# Fitting a helical minibinder to a TonB domain protein

The target is a TonB C-terminal domain-containing protein from Sphingobacteriales, possibly just one domain of it: MKPYLALLIAFLLSGSVYAQTQLEPFKKNIQRMLVYPAFLRQTCTPAFTNMLIDIDGKGKVVDVKISDSAPDLLREEFNKIKGSFKLELLNEFITAKKLKDCGIIIPLFWVYGNDYCVNAVEETWITNNYFAFDSNMYTKLTFNAQPIVTKLYKPVR

The starting minibinder has 88 residues: MDIEKLSYDTIDELIEILEKEVDEMIKSNDDSDLESIESKYETILEAVQYFQDNKANLEKALEFMQRIQKLQIKLVLFEVKFDSDDDN

Folding the sequences together gives this model.
Amino acid sequence: MKPYLALLIAFLLSGSVYAQTQLEPFKKNIQRMLVYPAFLRQTCTPAFTNMLIDIDGKGKVVDVKISDSAPDLLREEFNKIKGSFKLELLNEFITAKKLKDCGIIIPLFWVYGNDYCVNAVEETWITNNYFAFDSNMYTKLTFNAQPIVTKLYKPVR
Amino acid sequence: MDIEKLSYDTIDELIEILEKEVDEMIKSNDDSDLESIESKYETILEAVQYFQDNKANLEKALEFMQRIQKLQIKLVLFEVKFDSDDDN
């Protein structure tokens, strides 16, 4: 990378750190509330998903979805508990970024640590389902957050 | 280069460079550059967000975001191959 590009990138990165900090309370709420199903851990099933928070033209959250790439048991758990997410934790971020008629994308990854399970994924399947929600590709503007990465380890037995 | 040169061609070139670096790192199975590559990924994500906010080309912004998300998955999968880290 050329030196002047590195300086420009460093400047932009400073803004990124501040914006991501405003999302941390909500990300912690999600991570605490959304528990990875035990059966998926027992079968060594990883997950590579996006959480979509759909925002209307007035800046109101109008929908919360998980991408079609989610395993069925994870989708079931998400749908059961999504009504309990503390969406008000997004208010400061939405106001600061002036978000309207767009989506917030929060990647949610469950991956296995070294030597526990194989993190097998079909890249083509991920591409087709990672940005799709209820069989529809999301096509509005998005703010893409840094992922929530949960590393799963084999239970001690 | 100044910030006003954040155009479609500039962002496309940055993403293309990162795609090649990630593919070469995976092919070599050597994580020596992983931290540097992850830093570039984070910066490019911000550049795409800046472009989307200021350049009014939704189709290109969505295309860029899809490419970045594919890289995000590749990076996470590569990292866990070398990860002996227990702290989540």
């Amino acid at each position: 990378m050329k030196p002047y590009l590195a300086l420009l990138i460093a400047f932009l990165l400073s803004g990124s750190v501040y914006a991501q900090t405003q999302l941390e309370p909500f990300k912690k709420n999600i991570q605490r509330m959304l528990v990875y199903p035990a059966f998926l851990r027992q079968t060594c099933t990883p997950a590579f998903t996006n959480m979509l928070i759909d925002i209307d033209g007035k800046g109101k959250v109008v929908d919360v979805k998980i991408s079609d790439s989610a395993p069925d048991l994870l989708r079931e758990e998400f749908n059961k508990i999504k009504g309990s997410f503390k969406l008000e934790l997004l208010n400061e971020f939405i106001t600061a970024k002036k978000l309207k008629d767009c989506g917030i994308i929060i990647p949610l990854f469950w991956v296995y640590g070294n030597d526990y399970c194989v993190n097998a994924v079909e890249e083509t399947w991920i591409t087709n389902n990672y940005f799709a929600f209820d069989s529809n590709m999301y096509t509005k503007l998005t703010f893409n957050a840094q992922p929530i990465v949960t590393k799963l380890y084999k239970p001690v037995r | 280069m100044d910030i006003e040169k954040l155009s479609y061609d500039t962002i496309d070139e940055l993403i293309e460079i990162l795609e090649k670096e990630v593919d070469e790192m995976i092919k070599s199975n050597d994580d020596s550059d992983l931290e540097s590559i992850e830093s570039k990924y984070e910066t490019i994500l911000e550049a795409v967000q800046y472009f989307q906010d200021n350049k009014a080309n939704l189709e290109k912004a969505l295309e860029f975001m899809q490419r970045i998300q594919k890289l995000q998955i590749k990076l996470v999968l590569f990292e866990v191959k070398f990860d002996s880290d227990d702290d989540n």

Binder helix 3 lies across a largely hydrophobic target surface that includes Phe48, Phe109, Val111, Tyr130 and Phe131, with Lys151 at one end. Binder helix 2 meets the target stretch from Leu141 to Asn144. All structures here are models, and every binding outcome is predicted from them rather than measured.

## Round 1: Q72V+D83W

Problem: Do two hydrophobic replacements in binder helix 3 help?

Solution: Predicted binding is about the same, so the starting design stays. Val72 keeps target Phe109 and Pro147 but loses glutamine's hydrogen bond to Tyr130. Trp83 trades a salt bridge with target Lys151 for packing against Val111, Gly113, Val149 and Lys151. The exchanges may cancel.

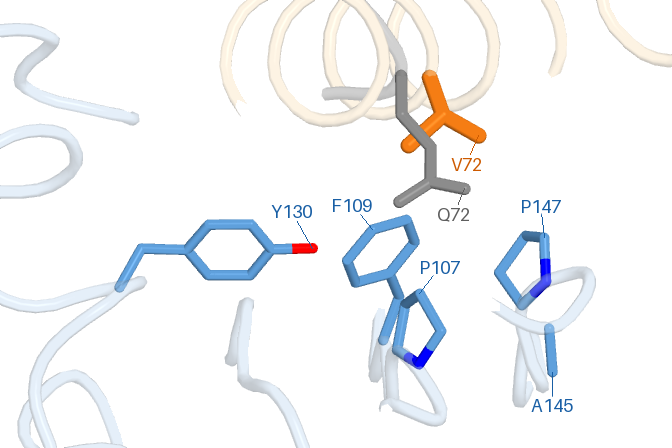
Q72V, with the old side chain gray, the new one orange, and target residues including Phe109, Tyr130 and Pro147 blue. These views use one predicted model apiece and draw its polar contacts as dashes; the text follows the consensus of the predictions, so the two can differ.

## Round 2: L14M+S39G+D53Q+Q72F

Problem: What follows from replacements spread over all three helices?

Solution: The prediction hardly moves, and none is kept. Phe72 reaches target Val149 but gives up Pro107 and the hydrogen bond to Tyr130. Gln53 only grazes target Leu141, while Met14 and Gly39 make no lasting contact.

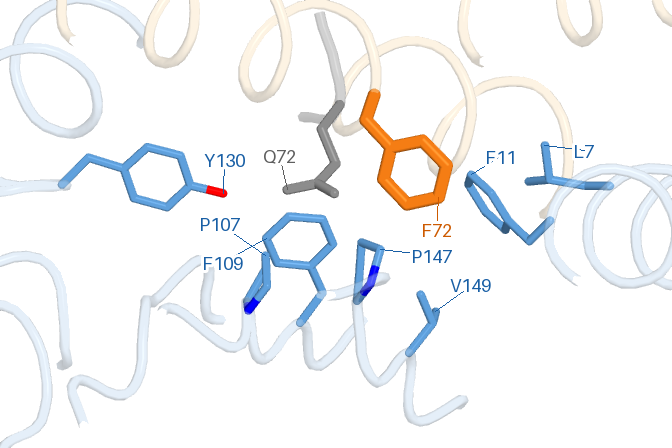
Q72F among target Phe109, Tyr130, Pro147 and Val149.

## Round 3: D85Q+N88V

Problem: Does altering the binder's C-terminal end matter?

Solution: No real change is predicted, and the starting design remains. Neither position holds on to the target before or after, which probably explains why.

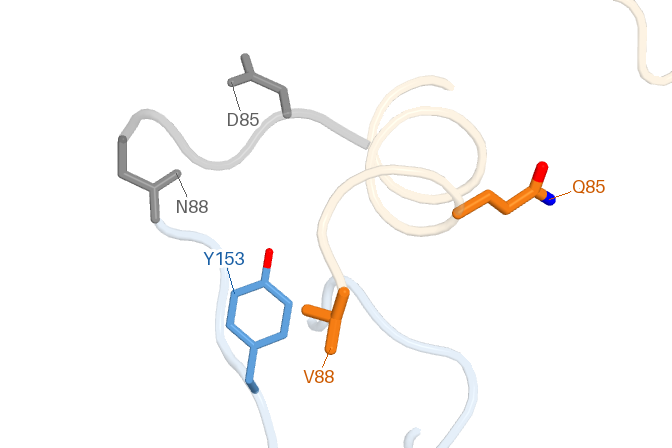
D85Q+N88V with target Tyr153, the old binder overlaid on the new pose.

## Round 4: K27A+L77V

Problem: How does the binder fare with smaller side chains in helices 1 and 3?

Solution: It is predicted to bind more tightly and becomes the best design so far. Val77 keeps leucine's contact with target Phe48 and adds Asn119, while position 27 stays off the interface. Elsewhere, binder Lys70 gains a salt bridge to target Glu123, and binder Leu62 and Met65 gain packing. The shorter valine may let helix 3 settle better, though neither replacement is tested alone.

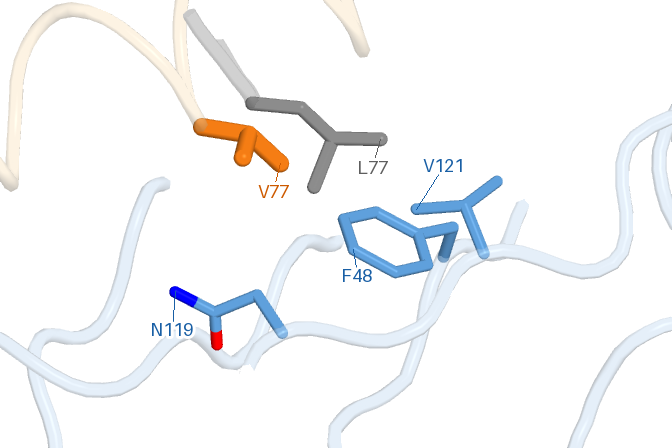
L77V beside target Phe48, Asn119 and Val121.

## Round 5: Q69E+Q72S

Problem: What if one helix 3 glutamine turns acidic and another shrinks?

Solution: Predicted binding stays level with the best design so far, so both glutamines remain. Glu69 still bonds to target Tyr130 and switches its other hydrogen bond from Asn50 to Asn144. Ser72 nearly lets go of target Phe109 and Pro147, suggesting that this packing is dispensable.

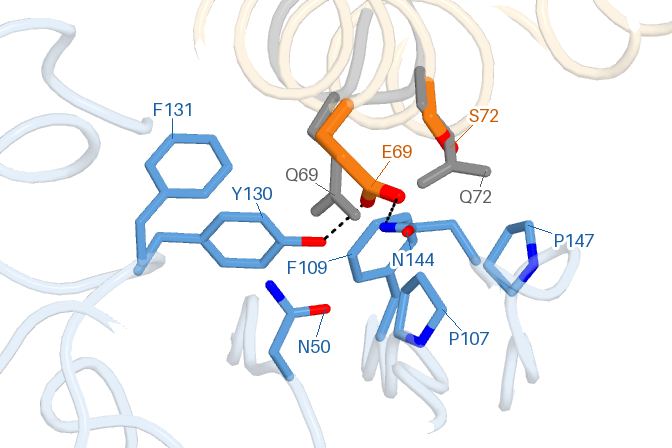
Q69E+Q72S with target Asn50, Phe109, Tyr130 and Asn144.

## Round 6: E42M+Q52N+Q66L+K74F

Problem: Does a more hydrophobic surface on helices 2 and 3, with a shorter amide at 52, pay?

Solution: The result is a predicted tie, and nothing is adopted. Met42 packs against target Gln146, and Leu66 keeps target Phe131. Phe74 swaps a salt bridge with target Glu123 for packing there and on Val121, while Asn52 loses the hydrogen bonds to target Thr142. New packing may merely offset lost polar bonds.

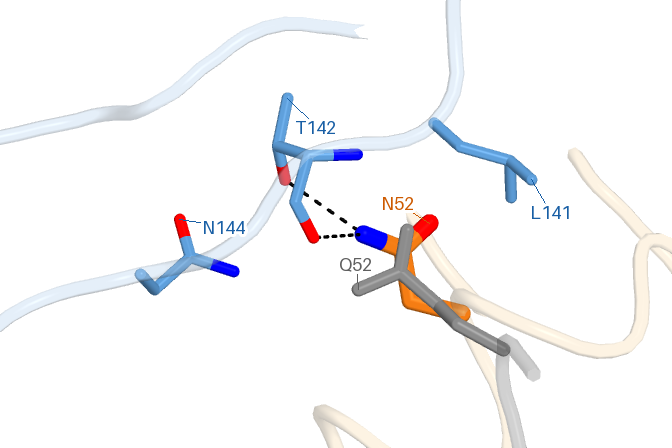
Q52N near target Leu141, Thr142 and Asn144.

## Round 7: A56G+N57D+D83E+S84K

Problem: What comes of changing the loop before helix 3 along with that helix's far end?

Solution: There is a predicted gain, and all four replacements carry forward. Asp83 by now only brushes target Lys151, whereas Glu83 packs against it and forms a salt bridge. Glutamate's extra methylene plausibly supplies the reach. The other three make no stable target contact, though they could act indirectly.

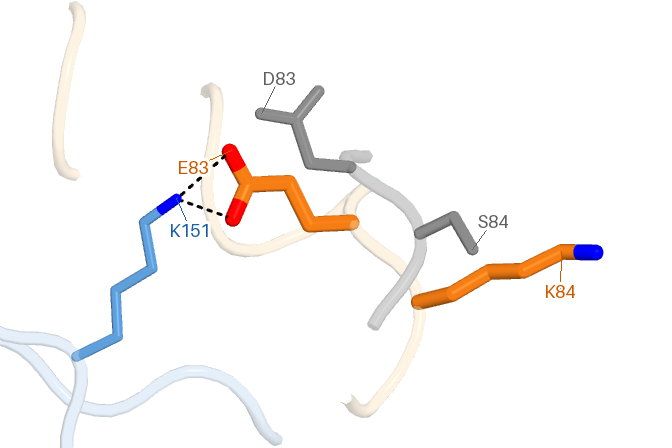
D83E+S84K with target Lys151.

## Round 8: Y50F+L62F+V80D+E83D

Problem: How do two phenylalanines and two aspartates in helices 2 and 3 compare?

Solution: The design is predicted to bind far more weakly and is discarded. Asp83 loses target Lys151. Asp80 takes over that salt bridge and bonds to the backbone of target Gly113, but puts a charge where valine packed. Stripping water from that charge may cost more than the bonds return. Phe62 keeps leucine's partners and Phe50 has none, so suspicion falls on positions 80 and 83.

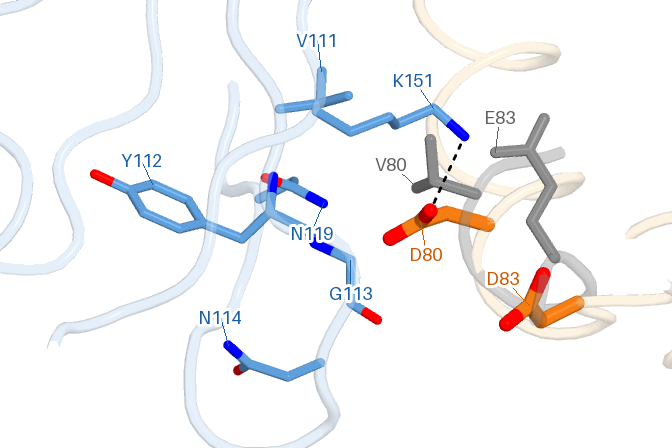
V80D+E83D near target Val111, Gly113 and Lys151.

## Round 9: Y41K+Q49N

Problem: What do a lysine and a shorter amide do in helix 2?

Solution: Tighter binding is predicted, making this the best design so far. Asn49 gives up glutamine's bond to the target Thr142 backbone, keeps Phe143, and engages Asn144 through packing and both backbone and side-chain hydrogen bonds. Lys41 only skims the target, but binder Glu42 and Leu45 now rest on target Gln146. The shorter amide may draw the helix closer.

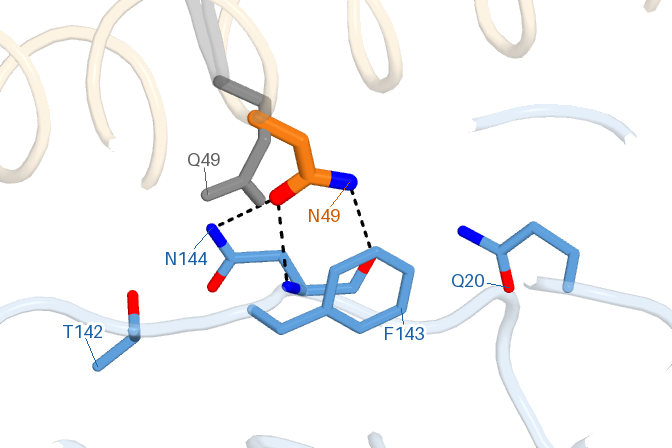
Q49N beside target Thr142, Phe143 and Asn144.

## Round 10: M1W+L6F+L45K+A47N

Problem: Suppose the N-terminal region gains aromatics and helix 2 becomes more polar?

Solution: A predicted loss follows, and the set is dropped. Lys45 bonds to the backbone of target Ala145 but loses leucine's packing on Gln146, and binder Asn49 slips off target Phe143. Phe6 shifts from target Leu7 to Leu8, while Trp1 and Asn47 touch little or nothing. Disturbed helix 2 packing is a plausible cause.

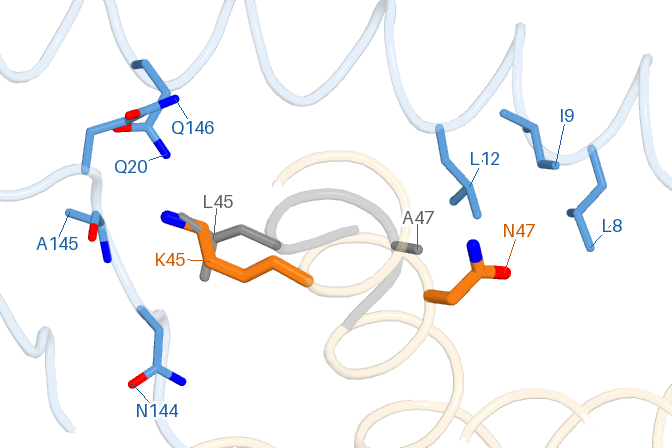
L45K+A47N with target Leu12, Asn144, Ala145 and Gln146.

## Round 11: M65A+Q72S

Problem: What happens when two helix 3 side chains are trimmed?

Solution: Predicted binding is essentially unchanged, and neither replacement is kept. Ala65 retains only a trace of methionine's contact with target Phe131 and Asn144. Ser72 holds target Phe109 but loses Pro147. Neither long side chain seems essential.

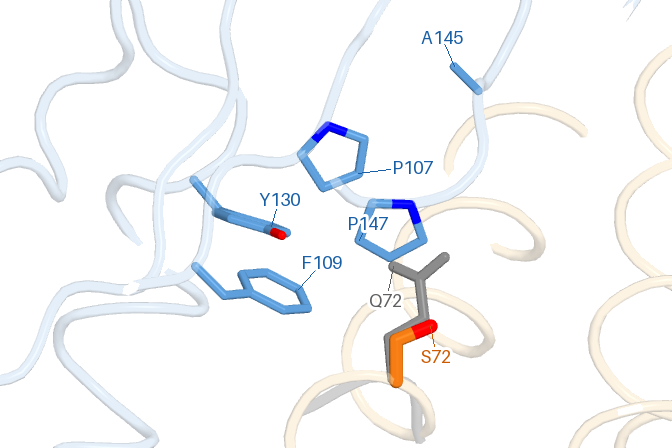
Q72S near target Phe109, Tyr130 and Pro147.

## Round 12: Q52A+D53F+Q66K+K70I

Problem: What results from replacing four polar residues across helices 2 and 3?

Solution: The design is predicted to bind more tightly, and all four are retained. Asp53 had a salt bridge with target Lys97; Phe53 instead nestles among target Leu99, Cys102, Leu141, Thr142 and Phe143. Ala52 sheds the hydrogen bonds to target Thr142, Ile70 loses the bridge to target Glu123, and Lys66 keeps target Phe131. Burying the ring in a mostly nonpolar patch likely outweighs those losses, although its effect is not isolated.

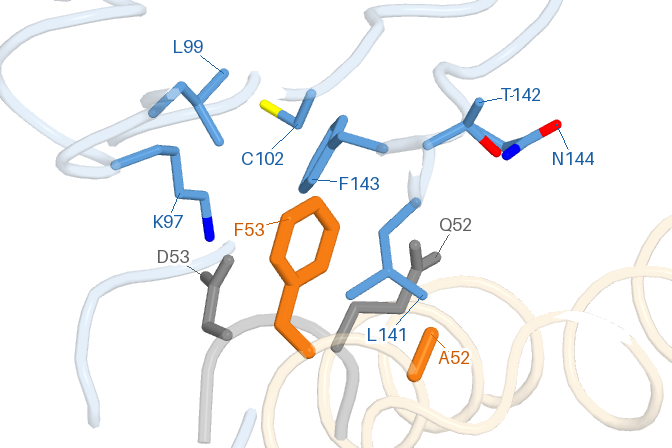
Q52A+D53F with target Lys97, Leu99, Cys102, Leu141 and Phe143.

## Round 13: L6S+K41Y+F51M+K84E

Problem: How does restoring Tyr41 fare alongside a further replacement in each helix?

Solution: Weaker binding is predicted, so the best design so far stands. Lys41 has by now gained a hydrogen bond to target Gln146, which tyrosine lacks. Glu84 loses lysine's faint contact with target Asn114. Positions 6 and 51 have no steady target partner, so contacts cannot reveal their part.

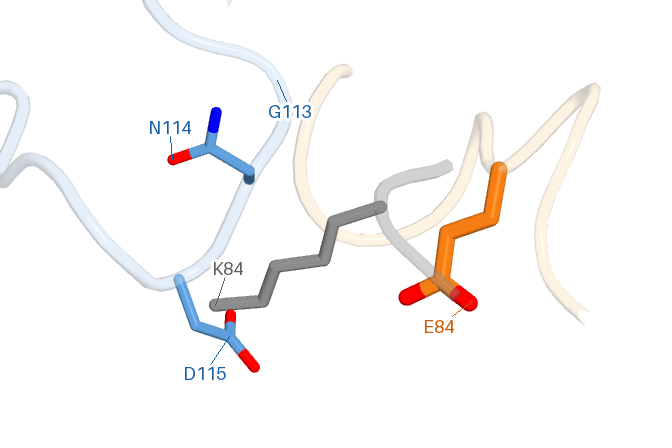
K84E near target Gly113, Asn114 and Asp115.

## Round 14: E42F+F53Y+L58F+E83L

Problem: Do three aromatic replacements and a leucine suit helices 2 and 3?

Solution: They bring a predicted loss and are set aside. Tyr53 bonds to the backbone of target Lys98 but loses Cys102, Thr142 and Phe143. Leu83 cannot form the salt bridge to target Lys151, and Phe58 loses target Thr139. Phe42's broad new packing, from target Leu13 to Gln20, apparently fails to compensate.

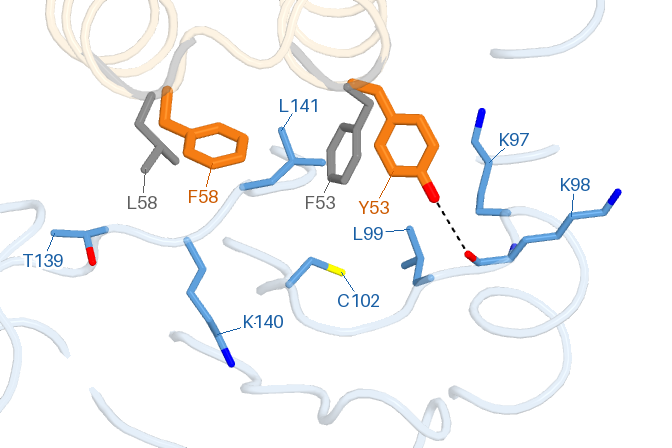
F53Y+L58F with target Lys98, Leu99, Thr139 and Leu141.

## Round 15: E46V+F53Y

Problem: What if Tyr53 is paired only with a valine in the same helix?

Solution: This design is also predicted to bind more weakly, and is not kept. Tyr53 preserves most of the ring's packing and bonds to the target Phe143 backbone, but loses Leu141. Val46 exchanges a hydrogen bond with target Gln20 for packing on target Leu12, Leu13 and Ser16. Both tyrosine designs lose, hinting that a hydroxyl fits this patch poorly, but each carries other replacements.

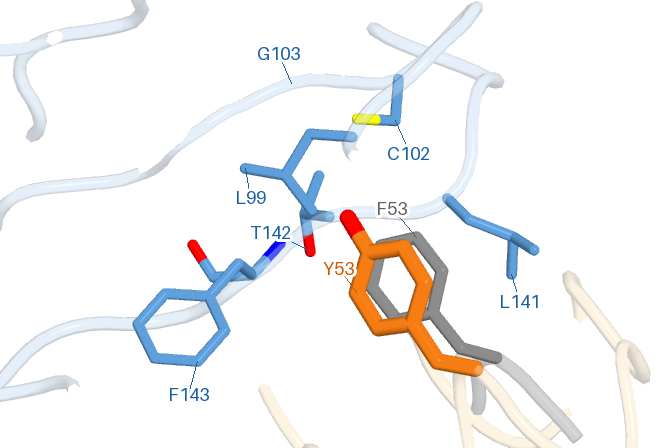
F53Y among target Leu99, Cys102, Leu141 and Phe143.

## Round 16: M65A+L71A

Problem: What do two alanines do to helix 3?

Solution: Predicted binding holds steady, and the best design so far remains. Ala65 touches target Phe131 where methionine touched Asn144, and position 71 stays out of contact. Again, bulk at 65 appears optional.

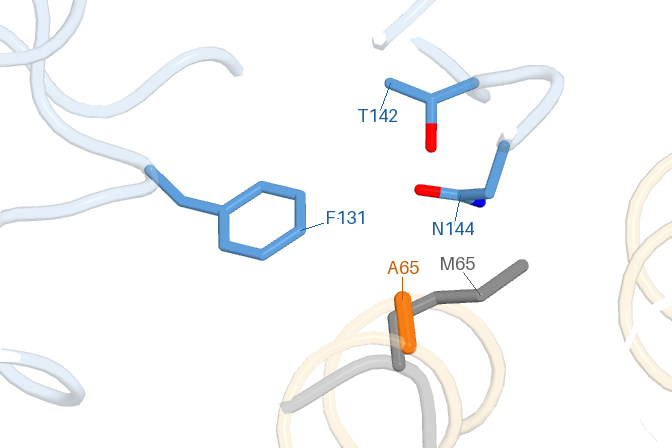
M65A near target Phe131, Thr142 and Asn144.

## Round 17: L14E+Y50F+Q69G+Q72S

Problem: What if two helix 3 glutamines are cut back, with one replacement in each other helix?

Solution: Little difference is predicted, and the set is not adopted. Gly69 loses the hydrogen bonds to target Asn50 and Asn144 and nearly all packing, while Ser72 keeps only target Phe109. Glu14 and Phe50 change partners near the target's N terminus, where binder Thr10 gains contact. The contacts do not clearly explain why removing Gln69 costs so little.

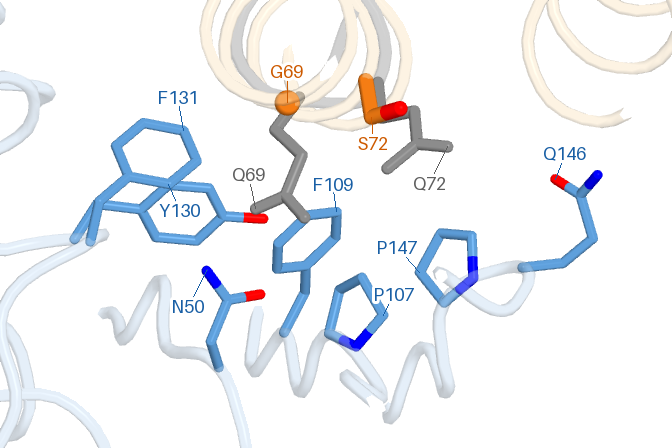
Q69G+Q72S with target Asn50, Phe109, Tyr130 and Phe131.

## The resulting design

The best design overall comes from round 12 and is predicted to bind far more tightly than the start, with a confidently modelled interface. It carries K27A+L77V, A56G+N57D+D83E+S84K, Y41K+Q49N and Q52A+D53F+Q66K+K70I.

Its sequence is: MDIEKLSYDTIDELIEILEKEVDEMIASNDDSDLESIESKKETILEAVNYFAFNKGDLEKALEFMKRIQILQIKLVVFEVKFEKDDDN

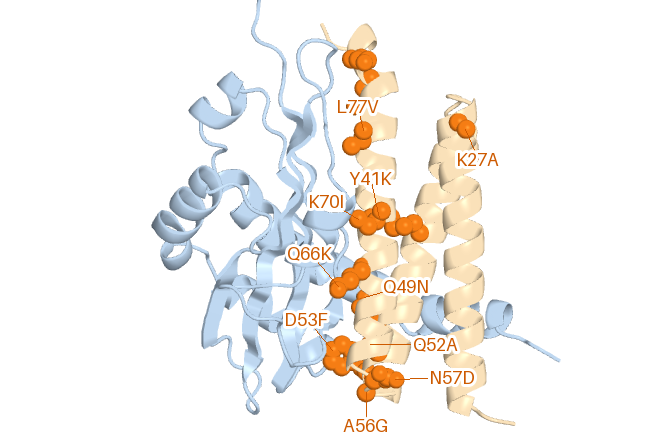
The whole final complex, with the target pale blue, the binder pale orange and side chains that differ from the start as orange spheres.

## What this target wants

Since replacements always come in groups, preferences at single positions are inferences. On binder helix 2, the predictions favor phenylalanine at 53 for the target patch around Leu99, Leu141 and Phe143, and a short amide at 49 for target Asn144. Binder Leu45 adds packing, while Lys41 and Glu46 supply hydrogen bonds.

On helix 3, they favor aliphatic side chains at 73, 76 and 77 over target Phe48, Phe109 and Val111, although 73 and 76 are never varied. Valine at 80 and glutamate at 83 suit target Lys151. Binder positions 65, 69 and 72 touch the target yet tolerate much smaller residues.

The predictions disfavor sets that put a charge at 45 or 80, add a hydroxyl at 53, or exchange Glu83 for aspartate or leucine. They reward hydrophobic bulk selectively, apparently where it finds a matching patch.